# Side-chain swaps in a nanobody against sirohydrochlorin chelatase

The target was sirohydrochlorin chelatase from Saccharicrinis aurantiacus, or possibly one domain of it. Its site comprised a helical surface and a neighbouring loop.

Target sequence: MQNTTLIILGHGSKSKNAIEDFNYIVKLVADKNEFKNVAGAHMEIAEPSLQDVVKDLYEKGERDFVIFPYFLYNGMHIRFDIPGILDKLKAEYEGISFDFTAPIGQDPIMADLIVNKVSTHIAAK

Starting nanobody (VHH) sequence: QVQLVESGGGLVQAGGSLRLSCAASGSIADAIRSGWYRQAPGKQRELVAAINSNGRILYADSVKGRFTLSRDNAKNTVYLQMNSLKPEDTAVYYCNVFEYGDYWGQGTQVTVSS

Folding the sequences together gives this model.
């Protein structure tokens, strides 16, 4: 994955704490050193937007992007809005490509994560 | 900020037609999503139809073939043509635009009598 530019896409929030929590996850993924580039982006409200991040990275020479939605559920953003944004960006930027993954949602790893967090909490008592 | 004003709701007999209009206070041509949702009493708000800036349209399965969404970018207006109306289409219909967040109209009542 060292040739992959990853954009982790969050919903967006007015809350500074929510933005900081999102940025922390982006940093943790980046620190794995599994990807060429890792950037965080937002659908609405918070900056930078998905469009802003794509523009910036494209201007720096990136052409092939993987979009990972940091969303728990398949809402209108996943089903309609994000695909529409990506189609528009494909028309706007020469040679650009997007791979839009399934969201964080119903992955079996989520069950392991929940068990781990609860076990750790109970153990720290 | 976008203000949305709906019109065209009302009472109609089953099998009839209505045309809803939503006039926006600003441009909707580049909106990520424009369209209509509805909410019947005791139910969650649900998508009816949406159009993106590329002209792609998504319909709820329950309205496909009966409802037609259109957009007039010059008038900043979104239309919902509702044909072959059924009592289960009875709801408050809300105009919706998504850009930097969701914008909603006040809603217009559509009532379909048997």
């Amino acid at each position: 994955m060292q040739n992959t530019t990853l954009i982790i896409l969050g919903h967006g929030s007015k809350s500074k704490n929510a933005i900081e929590d999102f940025n922390y996850i982006v940093k943790l993924v980046a620190d794995k050193n599994e990807f060429k580039n890792v950037a965080g982006a937002h659908m609405e409200i918070a900056e930078p937007s998905l469009q802003d991040v794509v523009k910036d990275l494209y201007e720096k020479g990136e052409r092939d992007f993987v979009i990972f939605p940091y969303f728990l559920y398949n809402g209108m953003h996943i089903r309609f809005d994000i695909p529409g944004i990506l189609d528009k960006l494909k028309a706007e930027y020469e040679g650009i490509s997007f791979d839009f993954t399934a969201p964080i949602g119903q992955d079996p790893i989520m069950a392991d994560l929940i068990v781990n967090k609860v076990s750790t909490h109970i153990a720290a008592k | 900020q976008v203000q949305l004003v709906e019109s065209g709701g009302g009472l109609v007999q089953a099998g009839g037609s209505l045309r809803l209009s939503c006039a926006a206070s600003g441009s909707i041509a580049d909106a990520i999503r424009s369209g209509w949702y509805r909410q019947a009493p005791g139910k969650q708000r649900e998508l009816v139809a949406a159009i993106n800036s590329n002209g792609r349209i998504l319909y709820a399965d329950s309205v496909k073939g009966r409802f037609t969404l259109s957009r007039d970018n010059a008038k900043n207006t979104v239309y919902l043509q509702m044909n072959s109306l059924k009592p289960e289409d009875t709801a408050v219909y809300y105009c919706n635009v998504f850009e930097y967040g969701d914008y909603w109209g006040q809603g217009t009542q559509v009532t379909v009598s048997s």

The target's helical surface presented M76, H77, F80, D81, G84, I85, D87 and K88, and its loop presented M43, E44 and I45. Numbering is sequential along each chain, not by an antibody scheme. Nothing was measured at the bench: structures and binding outcomes alike were computed. Each candidate was made from, and compared with, the best design so far, called the incumbent.

## D30Q + Y100N

With D30Q in CDR1 and Y100N in CDR3, the candidate was expected to be a stronger binder, and it became the incumbent. Binder Q30 hydrogen-bonded to target K88, replacing a salt bridge. Binder Y100 had only grazed target E44 and I45, whereas N100 lay against E44 and hydrogen-bonded to the I45 backbone. A short amide may have suited that loop better than a ring, but neither swap could be credited alone.

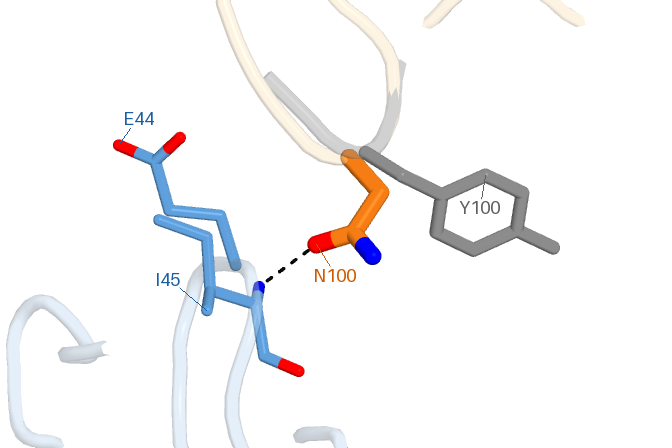
Binder swap Y100N beside target E44 and I45, with the old side chain gray, the new one orange and target residues blue. Only one of the repeated predictions is pictured each time, with dashes for its possible hydrogen bonds; the text counts only contacts that most of the models share.

## A50M

The CDR2 swap A50M was expected to give a much weaker binder. Both side chains touched target F80. With methionine, nearby CDR2 residues gained contacts, but binder L47 lost target M76 and binder F98 lost target D81. The longer side chain may have tilted the nanobody on the helix.

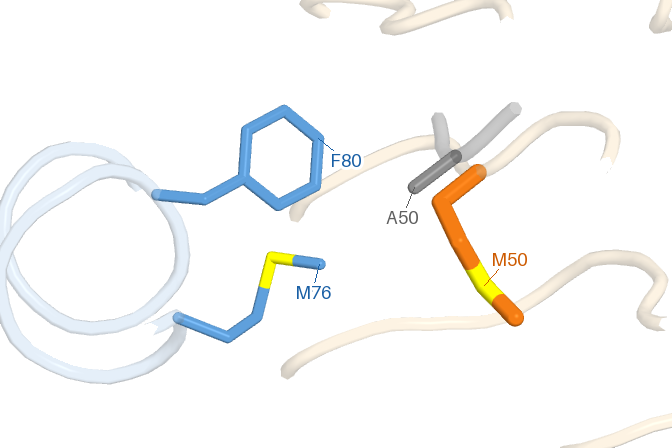
Binder swap A50M with target M76 and F80.

## A50S

A50S also yielded a candidate expected to bind far more weakly. Alanine had rested on target F80, but the serine variant could not be placed reliably. A hydroxyl was perhaps costly to bury against that ring. Together with A50M, this suggested a need for something both small and nonpolar.

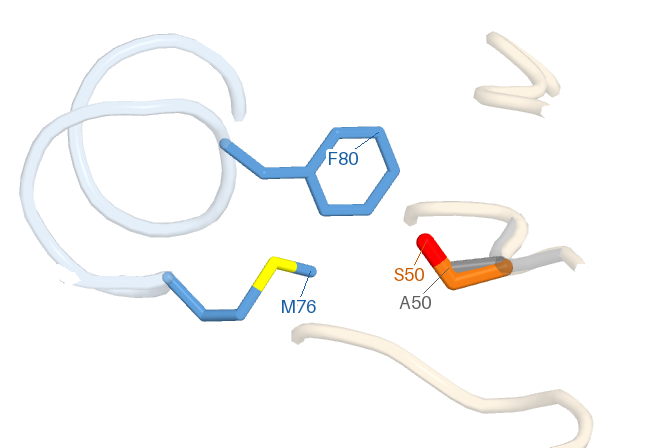
Binder swap A50S, overlaid on the incumbent's pose, with target M76 and F80.

## R33N

After R33N in CDR1, a much weaker binder was expected. Binder R33 had stretched across target M76, F80 and D81 and formed a salt bridge with D81. The variant had no dependable binding geometry, plausibly because asparagine lacked both the reach and the charge.

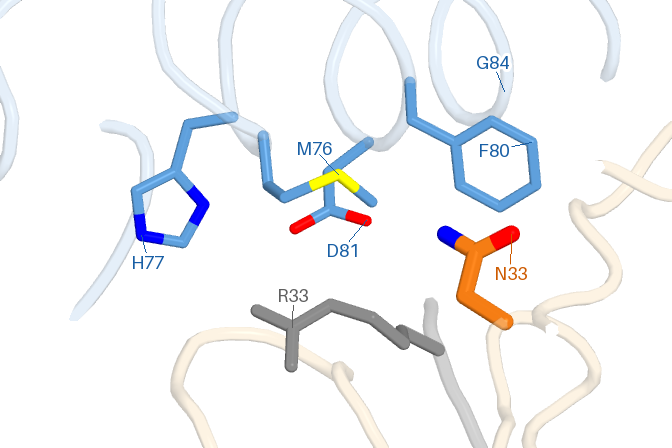
Binder swap R33N with target M76, H77, F80, D81 and G84.

## N100L

The N100L candidate was expected to be a far weaker binder, and its position on the target was uncertain. Although similar in size to asparagine, leucine could offer no side-chain hydrogen bond to the backbone of target I45. This pointed to polarity as the useful property beside the loop.

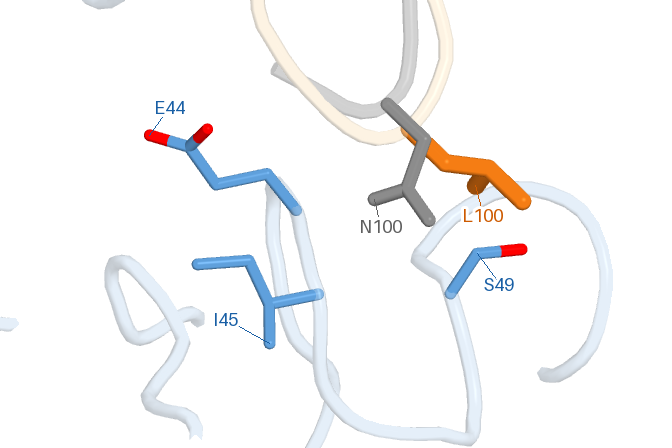
Binder swap N100L with target E44, I45 and S49.

## R56F

R56F in CDR2 left expected binding about the same, so the incumbent stayed. A salt bridge to target D87 gave way to packing against target F80. The two interactions may have been of similar worth.

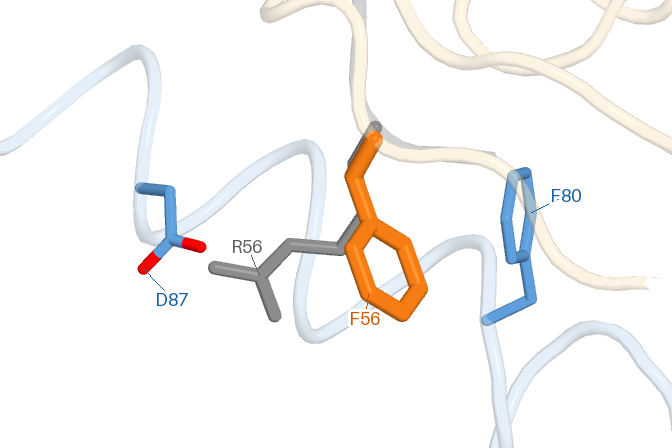
Binder swap R56F with target F80 and D87.

## R33M + A50L

Combining R33M and A50L was expected to produce a much weaker binder, and no reliable complex emerged. Methionine could not keep the salt bridge to target D81, while leucine added bulk where alanine had met target F80. Either swap could have been responsible.

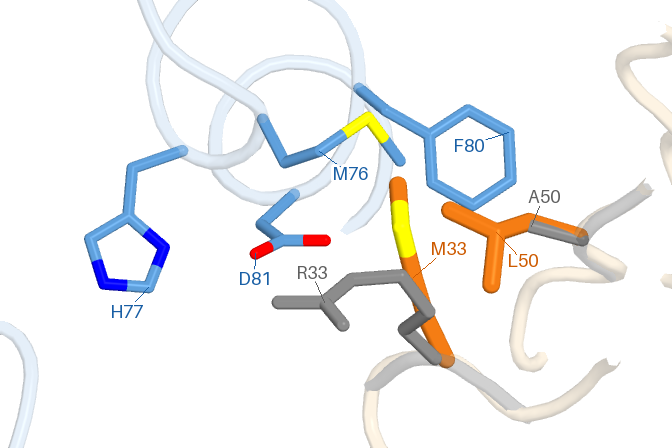
Binder swaps R33M + A50L, overlaid on the incumbent's pose, with target M76, H77, F80 and D81.

## F98W

The candidate carrying F98W in CDR3 was expected to bind about as well as the incumbent and was not kept. Tryptophan retained the contacts with target M43, E44, H77 and D81, reached I85 and hydrogen-bonded to E44. Meanwhile, binder Q30 bonded to target K88 through its backbone instead of its side chain. The added contacts brought no evident benefit.

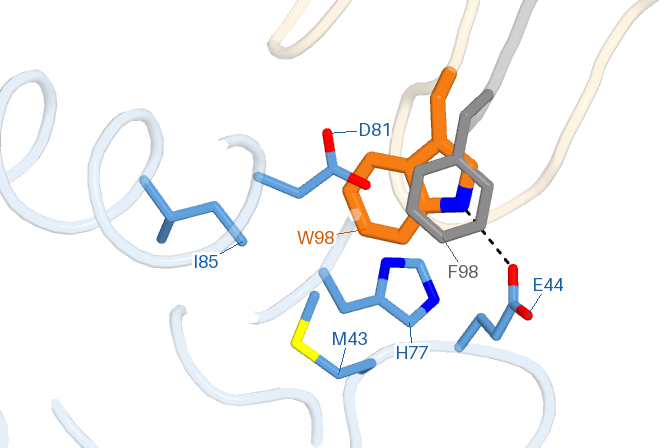
Binder swap F98W with target M43, E44, H77, D81 and I85.

## I32R

I32R in CDR1 was expected to weaken binding greatly. Isoleucine had nestled against target D81 and I85, whereas the arginine variant had no trustworthy placement. Despite the nearby acid, this position seemed to need compact nonpolar packing more than a positive charge.

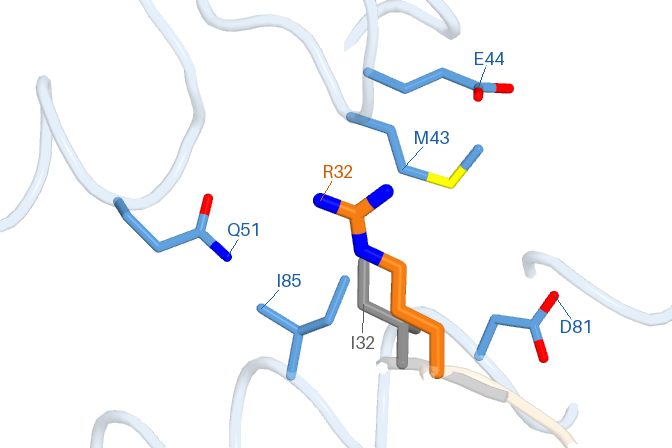
Binder swap I32R with target M43, E44, Q51, D81 and I85.

## R33P

With R33P, the nanobody was expected to be a far weaker binder, and its orientation was unresolved. Like asparagine, proline could neither pair with the charge of target D81 nor match arginine's reach over M76 and F80. It may also have distorted CDR1.

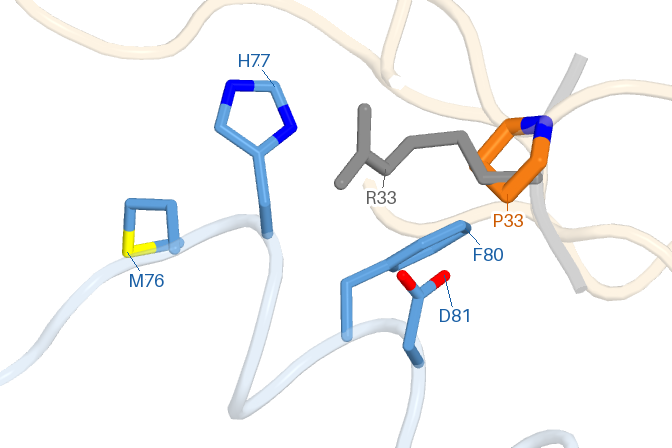
Binder swap R33P with target M76, H77, F80 and D81.

## I51P

The CDR2 swap I51P gave a candidate expected to bind much more weakly, with no convincing fit to the target. Binder I51 had only brushed target F80, so direct contacts did not explain the result. Proline, which restricts the backbone and lacks an amide hydrogen, may have disturbed the strand supporting CDR2.

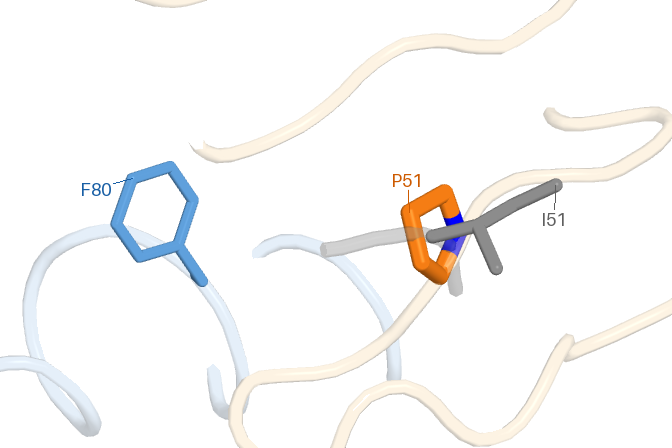
Binder swap I51P with target F80.

## L58Y

For L58Y in CDR2, the expectation was a weaker binder. Leucine had touched both target M76 and F80, while tyrosine kept only F80. Binder N52 and S53 gained hydrogen bonds to the target backbone, but these apparently did not offset a poorer nonpolar fit.

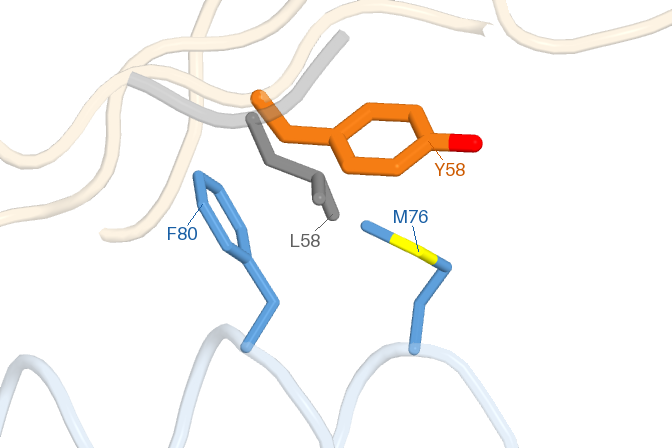
Binder swap L58Y with target M76 and F80.

## N54G

N54G in CDR2 was expected to make a stronger binder, and it joined D30Q + Y100N in the incumbent. Asparagine had made only marginal contact with target G84, D87 and K88, whereas glycine formed a backbone-to-backbone hydrogen bond with G84. Binder N52 now lay against target G84 and bonded to the F80 backbone, and binder S53 bonded to the backbone of target I85.

Glycine's small size and flexibility probably let the turn settle closer to the helix. Similar bonds from binder N52 and S53 had appeared with A50M and L58Y, so those alone did not guarantee a gain.

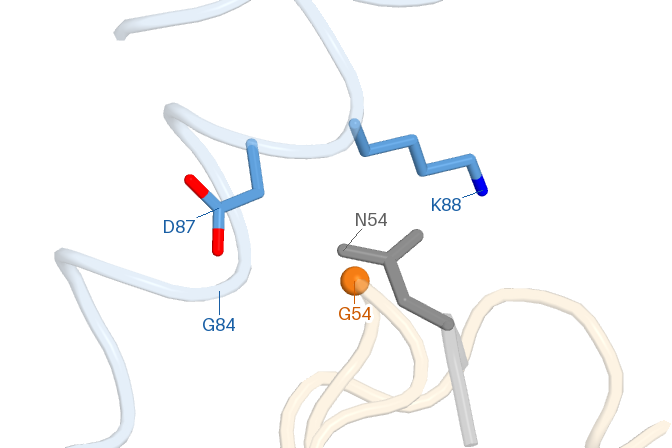
Binder swap N54G with target G84, D87 and K88.

## R33N + S53E

The R33N + S53E candidate was expected to be a much weaker binder and could not be positioned with confidence. It gave up the arginine that paired with target D81 and the serine that bonded to the backbone of target G84 and I85. R33N alone had already been very damaging in the previous incumbent, so the effect of S53E remained unknown.

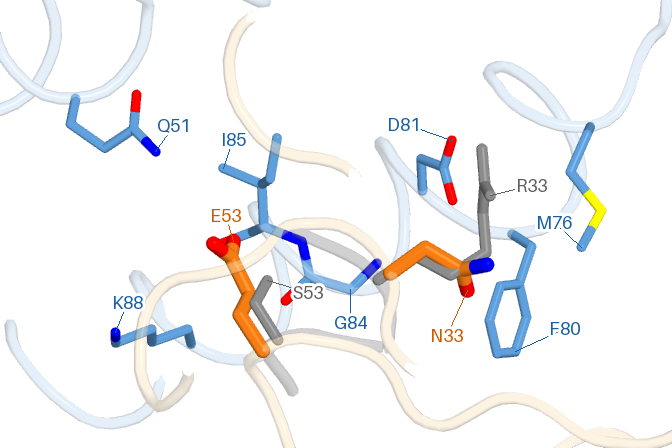
Binder swaps R33N + S53E, overlaid on the incumbent's pose, with target Q51, M76, F80, D81, G84, I85 and K88.

## L58R

A far weaker binder was expected from L58R. Arginine kept the contact with target F80 but lost M76, as tyrosine had, and binder R56 lost the contact it had by then made with target F80. Both swaps at this position suggested that leucine suited the nonpolar patch better than larger, more polar side chains.

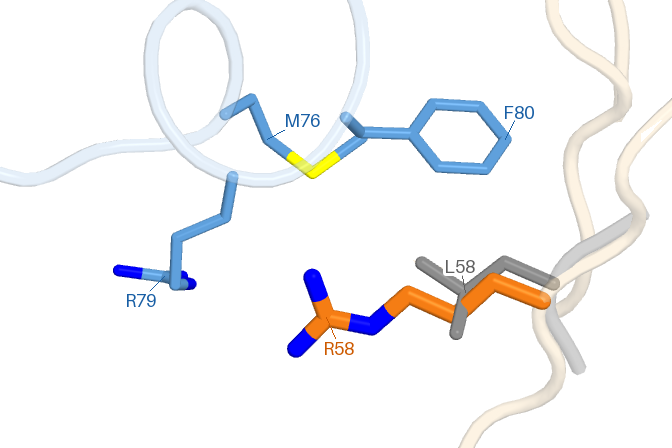
Binder swap L58R with target M76, R79 and F80.

## F98Q

With F98Q, the candidate was expected to be a stronger binder and replaced the incumbent. Phenylalanine had lain against target M43, E44 and H77. Glutamine kept the H77 contact and hydrogen-bonded to E44, while binder I32 gained packing against target M43 and E44. Since tryptophan had also bonded to target E44 without benefit, glutamine's slimmer shape may have mattered, perhaps by making room for binder I32.

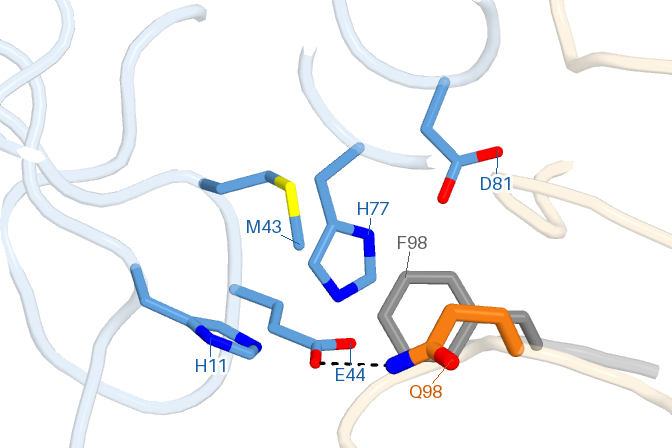
Binder swap F98Q with target H11, M43, E44, H77 and D81.

## D30Q + N54G + F98Q + Y100N

The best design overall carried these four swaps. It was expected to be a much stronger binder than the starting nanobody, and its interface was modelled with confidence.

Final sequence: QVQLVESGGGLVQAGGSLRLSCAASGSIAQAIRSGWYRQAPGKQRELVAAINSGGRILYADSVKGRFTLSRDNAKNTVYLQMNSLKPEDTAVYYCNVQENGDYWGQGTQVTVSS

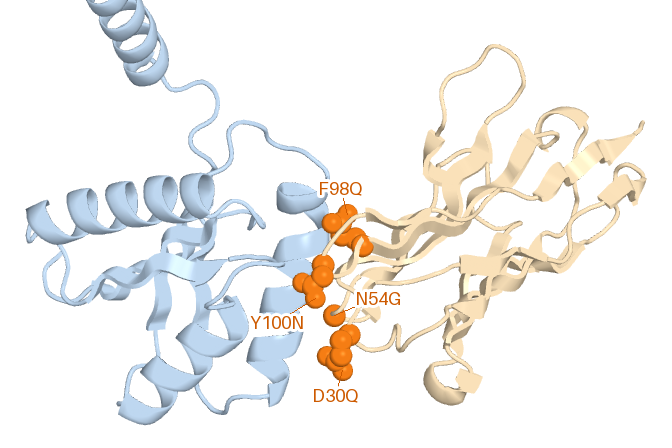
The final complex, with the target pale blue, the binder pale orange and side chains that differ from the start as orange spheres.

On the target's helical surface, the predictions favored a long, positively charged binder R33 paired with target D81, surrounded by well-fitted nonpolar side chains: binder I32 against target I85 and M43, and the binder's small A50 and aliphatic L58 against target F80. They also favored a close-lying binder turn of N52, S53 and G54, hydrogen-bonded to the helix backbone. Beside target E44 and I45, they preferred amides at binder positions 98 and 100. Binder Q30 bonded to target K88, though its own contribution was never isolated, and binder position 56 tolerated either arginine or phenylalanine.

Within the binder, the predictions disfavored replacing R33, adding bulk or polarity at 50 or 58, and placing arginine at 32, proline at 51 or leucine at 100.